Designing a minibinder against a Chromobacterium YwqK family antitoxin

The surface this binder covers is made largely of beta strands and their loops, where aromatic and aliphatic side chains lie among scattered charges. The target is a YwqK family antitoxin from Chromobacterium, and the 91-residue binder meets it mainly through its third helix. All structures and binding effects here are model predictions, so experiments might show something different.

Target sequence: MLRVDEGELDYSVERICIYAGAPFSGVAYEEIKDVLISETMYVDGLLDGTVNIWYSSGKPFKEESYRRNYFHGCCVEWFEHGGVKITCSYECGILIERKEWDVKGGLISEYGLTPSAEGYELLEIRRHMWSEGRL

Starting binder: MDEDEEIIEELEELIREAERVIGAVESKKKFPDKDFLDAFAERLAYLLPYASEVSDDFEFLEEVAFLFFRAMRRLRKLMFLLEEEEEEEEE

Computed backbone of the complex, before any changes:
Amino acid sequence: MLRVDEGELDYSVERICIYAGAPFSGVAYEEIKDVLISETMYVDGLLDGTVNIWYSSGKPFKEESYRRNYFHGCCVEWFEHGGVKITCSYECGILIERKEWDVKGGLISEYGLTPSAEGYELLEIRRHMWSEGRL
Amino acid sequence: MDEDEEIIEELEELIREAERVIGAVESKKKFPDKDFLDAFAERLAYLLPYASEVSDDFEFLEEVAFLFFRAMRRLRKLMFLLEEEEEEEEE
């Protein structure tokens, strides 16, 4: 898998990541003063897979899951001490569930998509297209 | 102006403002500002779930996800710059 510095990538107006004149597939990393701070997975120029971001200590700060530039899958944000701060679940760009905790582990926010939410119809359309291989 | 366009414009403005602040700190024209970092992070945390609830537009959802990707990288850079300044001020 090709691994390149994020600074070597360009983006088109259609949000396509370009490397050496072609859509990029591989992992893009970002370092600041030799500290690895992020790694981003791309397929055919699109965010596809995980974006991982770390604290300078090397502990995870954030992990986000993408498919073809949409949020898709689980996302987590942590406090530096290791406790979970936020969890999210997305499907086809639609938020399904989100929870947030304070620094001492107390739940302070919770959201879940309901059947009557406007995004639910969109989700059903996307699920259908996805199951047929049309996305 | 509809809500989708307002959300996109706000995200784009947040990113541009963060880029300006980062550039100023890196050029040593300005010190890192924790209050700015905290406000930036708070605004992003508010916008994302809201955007996911208000649109049936595939292009909008793609653009939001991409802009948040860009914004999170700016946030991480600001965190790094603030950490660096705190280390330089330590006795």
């Amino acid at each position: 898998m090709l691994r390149v510095d994020e600074g070597e990538l360009d983006y088109s107006v259609e949000r396509i990541c370009i490397y050496a004149g072609a859509p990029f597939s591989g992992v893009a990393y970002e370092e600041i003063k030799d500290v690895l701070i992020s790694e981003t997975m791309y397929v055919d120029g699109l965010l596809d897979g995980t974006v991982n971001i770390w604290y300078s200590s090397g502990k995870p700060f954030k992990e986000e899951s993408y498919r073809r530039n949409y949020f898709h899958g689980c996302c987590v944000e942590w406090f530096e001490h290791g406790g979970v701060k936020i969890t999210c679940s997305y499907e086809c760009g639609i938020l399904i569930e989100r929870k947030e905790w304070d620094v001492k582990g107390g739940l302070i926010s919770e959201y879940g998509l309901t059947p009557s939410a406007e995004g639910y119809e969109l989700l059903e359309i996307r699920r259908h297209m996805w199951s047929e291989g049309r996305l | 102006m509809d809500e989708d366009e307002e959300i996109i414009e706000e995200l784009e403005e947040l990113i541009r403002e963060a880029e300006r602040v980062i550039g100023a700190v890196e050029s040593k024209k300005k010190f890192p500002d924790k209050d700015f970092l905290d406000a930036f992070a708070e605004r992003l945390a508010y916008l994302l779930p809201y955007a996911s609830e208000v649109s049936d537009d595939f292009e909008f959802l793609e653009e939001v996800a991409f802009l948040f990707f860009r914004a999170m990288r700016r946030l991480r850079k600001l965190m790094f710059l603030l950490e660096e300044e705190e280390e330089e001020e330590e006795e």

Each design makes two substitutions in the binder and is compared with the working design, meaning the best so far.

Problem: Does a design with glycine in place of Leu61 and isoleucine in place of Phe69 bind better or worse than the starting binder?

Solution: Far worse, by prediction. Leu61 rests on target Tyr70, which glycine hardly reaches. Isoleucine keeps target Leu47 and Val51 but trades Thr40 for Tyr66, and the binder shifts. Glycine removes packing and tends to loosen helices, so it may be the costlier substitution.

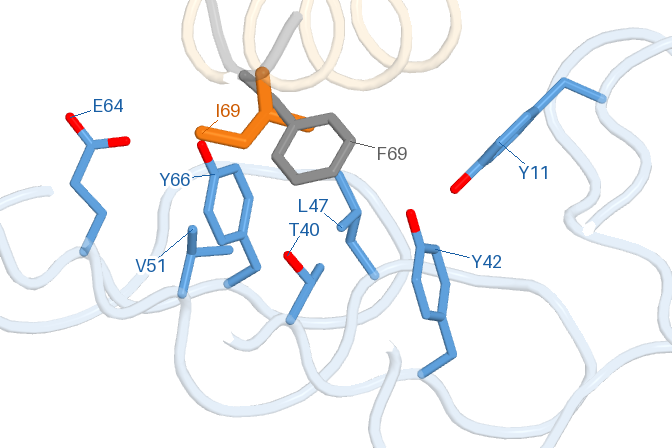
Isoleucine in place of Phe69 near target Thr40, Leu47 and Val51, with the old side chain gray, the new one orange and target residues blue. Throughout, dashed lines are the polar contacts of just the one model drawn; only those that persist from model to model count as bonds in the text.

Problem: Do leucine in place of Phe66 and phenylalanine in place of Met72 hurt binding?

Solution: Yes, predicted binding falls sharply. Residue 66 leaves target Tyr11 and Arg15 for Leu47 and Asn69. Flexible Met72 fits against target Phe61 and Lys62, whereas the rigid ring only grazes them, perhaps because it cannot adapt its shape.

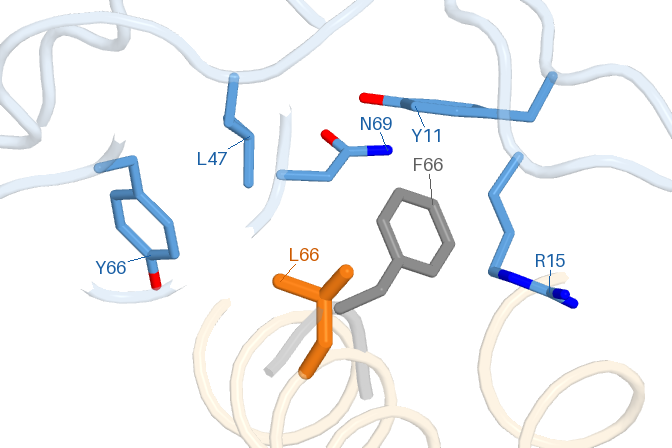
Leucine in place of Phe66, with target Tyr11, Arg15, Leu47 and Asn69.

Problem: With valine in place of Leu61 and lysine in place of Arg76, is the binder stronger, weaker or unchanged?

Solution: Much weaker in the model. Valine still touches target Tyr70. Lysine keeps arginine's charge but loses its hydrogen bonds to target Ser56 and the Trp54 backbone, and the binder moves. Either substitution could be responsible.

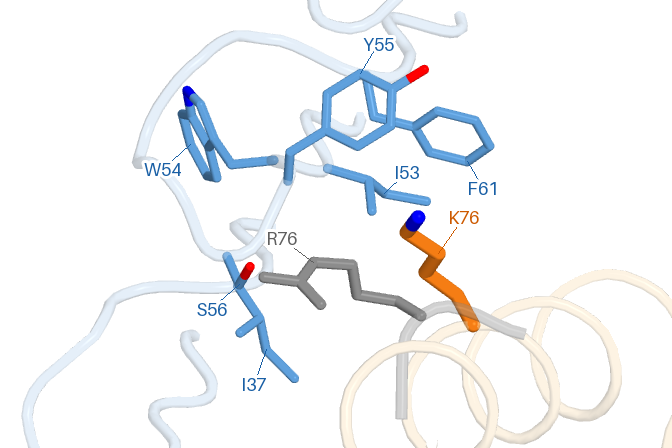
Lysine in place of Arg76, with target Ile53, Trp54, Ser56 and Phe61.

Problem: Are alanine in place of Phe58 and leucine in place of Arg73 expected to enhance or reduce affinity?

Solution: They are expected to enhance it, and both enter the working design. Alanine gives up packing on target Leu122, Arg126 and Met129 but keeps the backbone hydrogen bond to Tyr70. Leucine forfeits a salt bridge with target Glu6, while binder Glu63 gains contact with target Arg15. These contacts, mostly losses, do not explain the improvement.

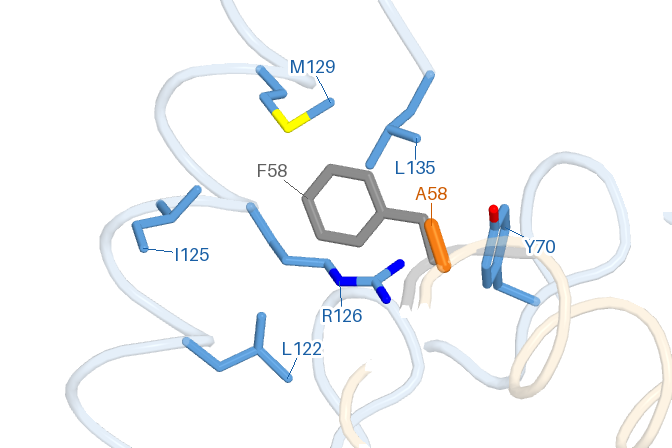
Alanine in place of Phe58, with target Tyr70, Leu122, Arg126 and Met129.

Problem: Say we put methionine in place of Phe66 and histidine in place of Arg76. Gain, loss or no real change?

Solution: A predicted loss. Methionine keeps target Tyr11 and Arg15 and adds Tyr42. The shorter histidine still bonds to the target's Trp54 backbone but misses Tyr55 and Ser56. The binder shifts and gives up contacts with target Leu95 and Leu122, which may contribute.

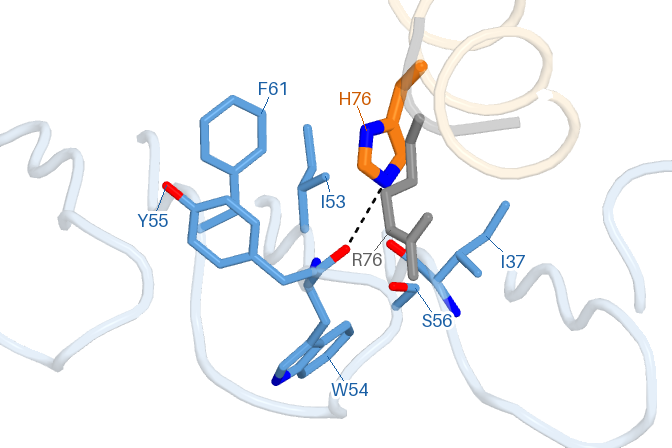
Histidine in place of Arg76, with target Trp54, Tyr55 and Ser56.

Problem: Would a design with leucine in place of Phe66 and serine in place of Arg76 bind better or worse than the working design?

Solution: Neither; the prediction is about the same, so it is set aside. Leucine lies against target Arg15, Leu47 and Asn69. Serine replaces arginine's whole network with a hydrogen bond to the target's Ile37 backbone. Arg76 thus appears dispensable here, and suspicion for the earlier leucine design shifts toward phenylalanine at 72.

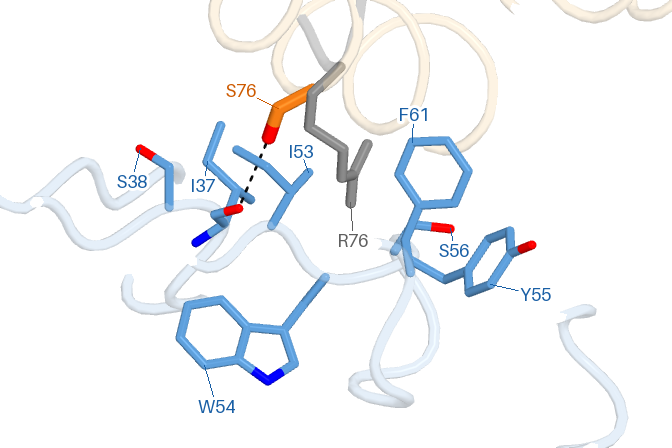
Serine in place of Arg76, with target Ile37, Trp54 and Ser56.

Problem: Do glutamine in place of Arg70 and tyrosine in place of Phe80 hurt binding?

Solution: No, computed binding is essentially unchanged, and the working design stands. Arg70 has no lasting target contact, and glutamine only brushes target Tyr11. Tyrosine loses target Val35 but keeps a ring on Ile32, which may be enough.

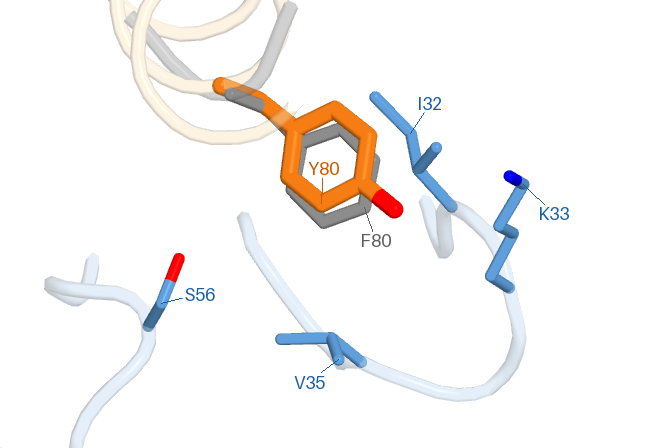
Tyrosine in place of Phe80, with target Ile32 and Val35.

Problem: Where do tyrosine in place of Asp57 and arginine in place of Glu62 belong: stronger, weaker or no change?

Solution: Far weaker by prediction, and the model cannot place the binder with confidence. Asp57 only skims target Arg126, but Glu62 forms a salt bridge with target Arg15 and a hydrogen bond to Asn69. A positive charge facing Arg15 is a plausible cause, though there are no reliable new contacts to check.

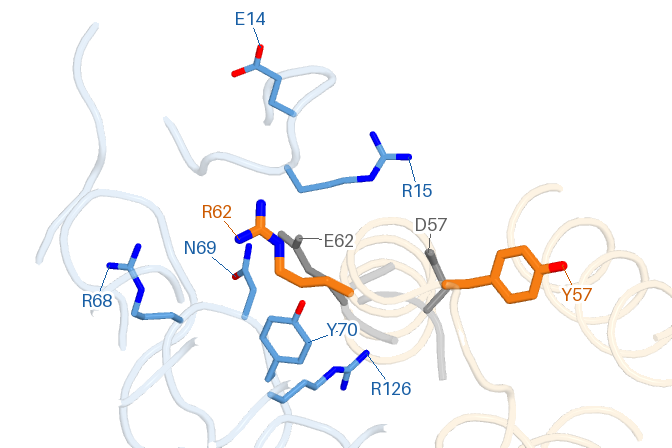
Arginine in place of Glu62 and tyrosine in place of Asp57, with target Arg15, Asn69 and Arg126.

Problem: Should isoleucine in place of Pro32 and tyrosine in place of Leu81 raise or lower affinity?

Solution: They are expected to raise it, and both join the working design. Binder position 32, in a loop, makes no stable target contact before or after. Tyr81 reaches target Ile32, which leucine does not, and binder Lys77 gains a salt bridge with target Glu30. Covering that hydrophobic isoleucine with a ring may help, although the loop substitution could act indirectly.

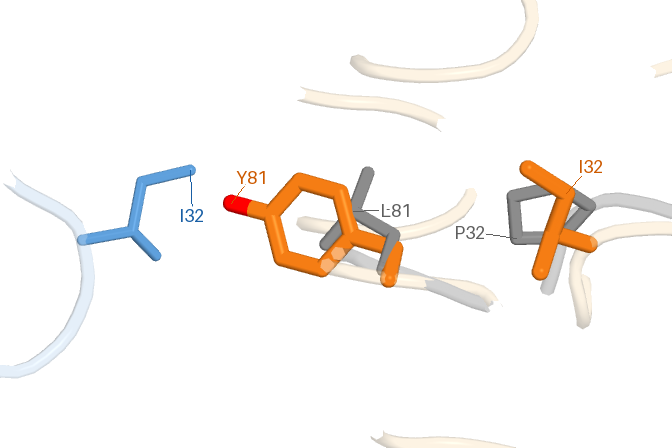
Tyrosine in place of Leu81 and isoleucine in place of Pro32, with target Ile32.

Problem: Suppose this new working design takes methionine in place of Phe66 and histidine in place of Arg76. Gain, loss or no real change?

Solution: A large predicted loss. Methionine now leaves target Tyr11 and touches Arg15, Leu47 and Asn69. Histidine bonds to the target backbone at Ile37 and Trp54 but again misses Tyr55 and Ser56. Binder Met79 also loses target Tyr55, so poorer coverage of that ring may matter.

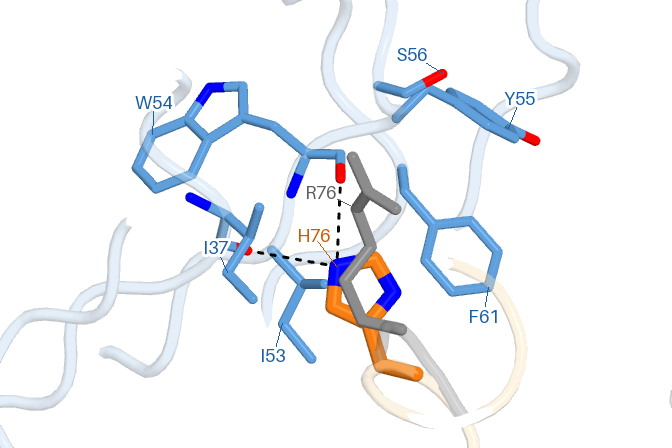
Histidine in place of Arg76, with target Ile37, Trp54, Tyr55 and Ser56.

Problem: Is binding better or worse with glutamine in place of Glu62 and valine in place of Phe80?

Solution: Far worse in the model. Neutral glutamine holds none of glutamate's contacts with target Arg15, Asn69 and Tyr70. Small valine loses the ring's packing on target Ile32, Lys33 and Val35. The binder shifts, plausibly because two distant anchors go at once.

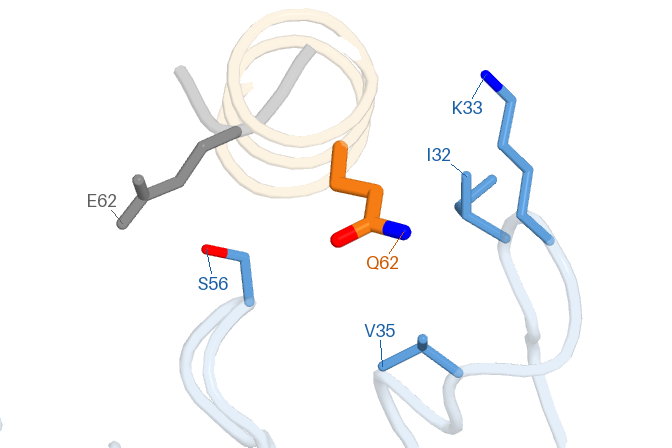
Glutamine in place of Glu62, with the old binder laid onto the new pose and target Ile32, Lys33, Val35 and Ser56 drawn.

Problem: Do asparagine in place of Glu62 and aspartate in place of Phe66 harm binding?

Solution: Yes, severely, according to the prediction. Asparagine keeps a hydrogen bond to target Asn69 but loses the salt bridge with Arg15. Aspartate touches that arginine without restoring the bridge, and leaves target Tyr11. A short, charged side chain probably suits this partly hydrophobic site poorly.

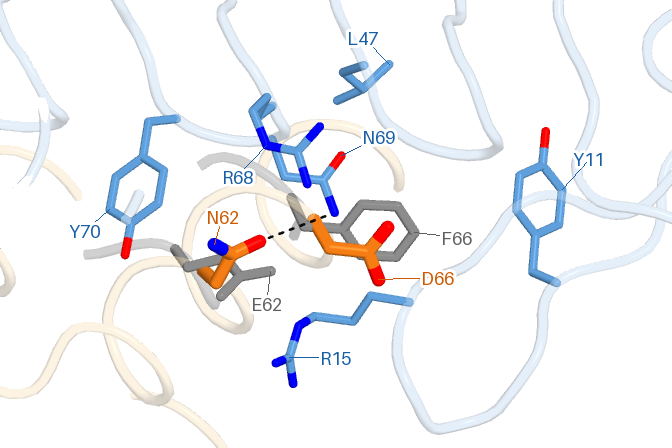
Asparagine in place of Glu62 and aspartate in place of Phe66, with target Tyr11, Arg15 and Asn69.

Problem: Do histidine in place of Asp56 and leucine in place of Phe69 make a stronger binder, a weaker one or no change?

Solution: No predicted change, so neither is kept. Histidine stays on target Leu122 and adds Gly119. Leucine holds target Leu47 and Val51, trading Thr40 for Tyr66. This patch seems to accept an aliphatic side chain, which adds to the case against glycine in the first design.

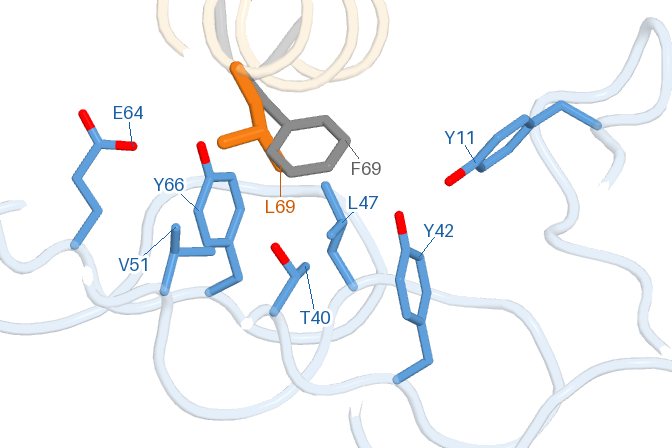
Leucine in place of Phe69, with target Thr40, Leu47, Val51 and Tyr66.

Problem: Are histidine in place of Leu48 and valine in place of Glu63 expected to enhance or reduce affinity?

Solution: They are expected to do neither, and the working design stays. Histidine keeps target Phe71 and adds packing and a hydrogen bond with Tyr90. Valine touches target Arg15, as glutamate does. The new bond may only repay the cost of taking a polar group out of water.

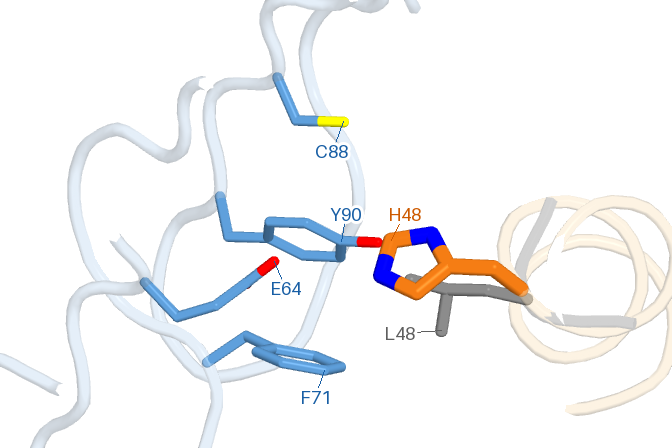
Histidine in place of Leu48, with target Phe71 and Tyr90.

Problem: Say we put threonine in place of Asp56 and aspartate in place of Glu63. Gain, loss or no real change?

Solution: No real change in predicted binding, so neither is adopted. Threonine keeps the contact with target Leu122, and aspartate adds a salt bridge with target Arg15. That arginine already pairs with binder Glu62, so a second acidic partner may offer little.

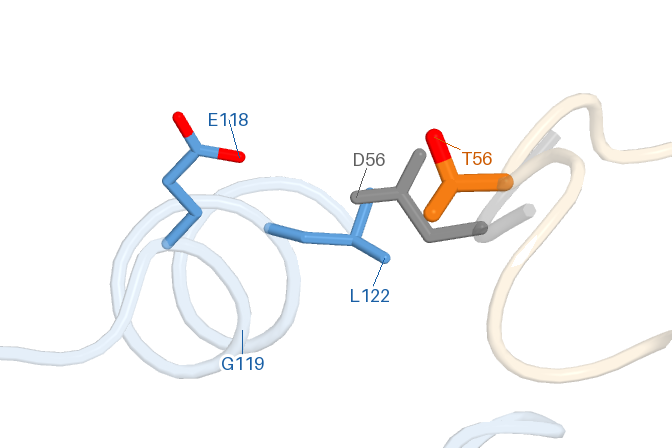
Threonine in place of Asp56, with target Glu118, Gly119 and Leu122.

Problem: How does a design with glutamine in place of Glu62 and histidine in place of Arg76 compare with the working design?

Solution: It binds less well, the model predicts. Glutamine stays against target Arg15, Asn69 and Tyr70 and bonds to the Arg68 backbone, but the salt bridge is gone. Histidine again misses target Tyr55 and Ser56. The binder shifts, bringing its Glu63 near target Glu14, where like charges may repel.

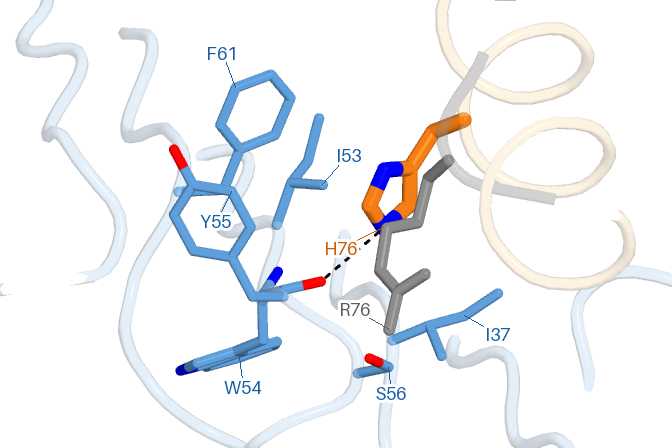
Histidine in place of Arg76, with target Ile53, Trp54, Tyr55 and Ser56.

Problem: Do leucine in place of Glu63 and tryptophan in place of Leu73 hurt binding?

Solution: Yes, modelled binding drops steeply. Residue 63 still touches target Arg15. Leu73 lightly brushes target Glu6, Glu30, Ser38 and Ile53, whereas tryptophan presses on Glu6. Since position 63 tolerates valine and aspartate, the bulky ring against an acidic residue is the likelier cause.

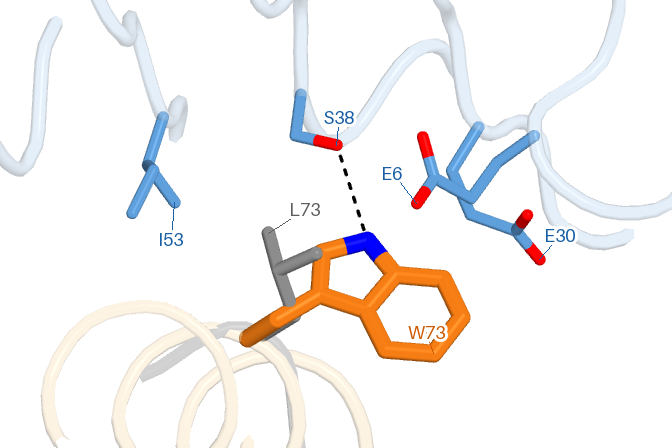
Tryptophan in place of Leu73, with target Glu6, Glu30, Ser38 and Ile53.

Problem: Which bin fits tryptophan in place of Leu61 and methionine in place of Phe66: stronger, weaker or no change?

Solution: Weaker, by prediction. Tryptophan extends beyond target Tyr70 to Gly93 and Arg126, while methionine keeps target Tyr11 and trades Arg15 for Leu47. Binder Ala65 loses its packing on target Tyr70 and its backbone bond to Tyr66, suggesting that the helix sits less snugly.

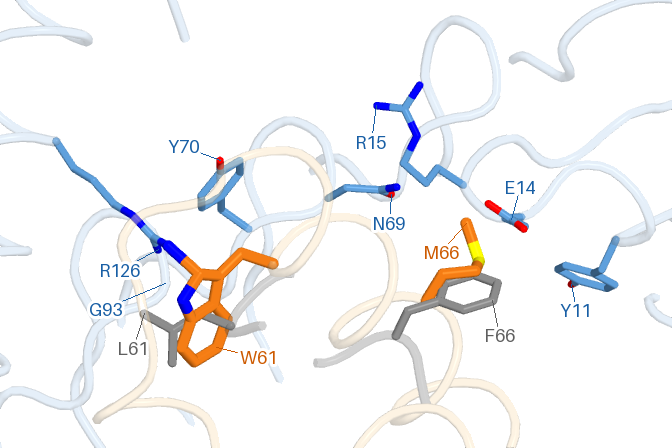
Methionine in place of Phe66 and tryptophan in place of Leu61, with target Tyr11, Arg15, Tyr70 and Arg126.

Problem: Are phenylalanine in place of Ala65 and glutamine in place of Glu84 expected to raise or lower affinity?

Solution: They are expected to lower it. Phenylalanine keeps target Tyr70 and Phe71 and adds Gly93, but the backbone bond to Tyr66 disappears. Glutamine gives up the salt bridge with target Lys33. Crowding at 65, the lost charge or both could be responsible.

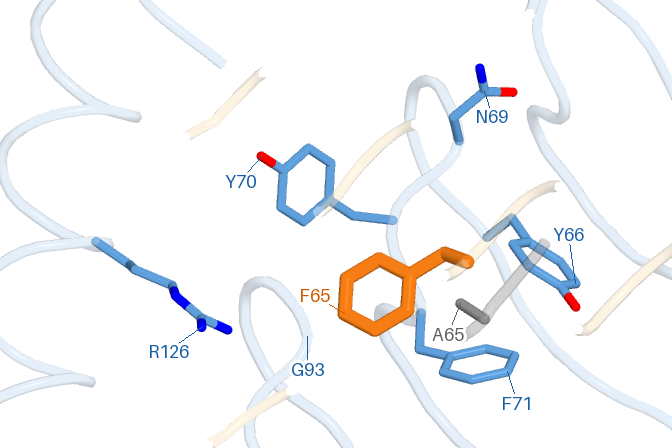
Phenylalanine in place of Ala65, with target Tyr66, Tyr70, Phe71 and Gly93.

The best design overall carries isoleucine in place of Pro32, alanine in place of Phe58, leucine in place of Arg73 and tyrosine in place of Leu81. It is predicted to bind better than the starting binder, with a confidently modelled interface.

Final binder: MDEDEEIIEELEELIREAERVIGAVESKKKFIDKDFLDAFAERLAYLLPYASEVSDDAEFLEEVAFLFFRAMLRLRKLMFYLEEEEEEEEE

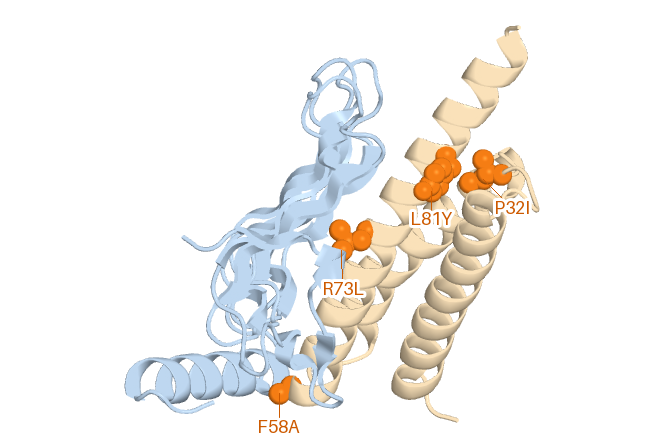
The final complex, with the target pale blue, the binder pale orange and the side chains that differ from the start as orange spheres.

Because substitutions come in pairs, lessons about single positions are inferences. The predictions favor a third helix with glutamate at 62 facing target Arg15, leucine at 61 and a small alanine at 65 against target Tyr70, and methionine at 72 on target Phe61. They favor phenylalanine or leucine at 66 and 69, around target Leu47, and aromatic rings at 80 and 81 over target Ile32. Arginine at 76 reaches target Trp54 and Ser56, although serine is tolerated alongside leucine at 66. Binder Lys77 and Glu84 complement target Glu30 and Lys33. Positions 48, 56, 63 and 70 appear permissive, and 58 needs no ring.

The predictions disfavor removing the negative charge at 62, glycine or valine at 61, aspartate or methionine at 66, histidine or lysine at 76, and valine at 80. Large rings at 61, 65, 72 and 73 also accompany weaker predicted binding, so a close fit seems to suit this surface better than added bulk.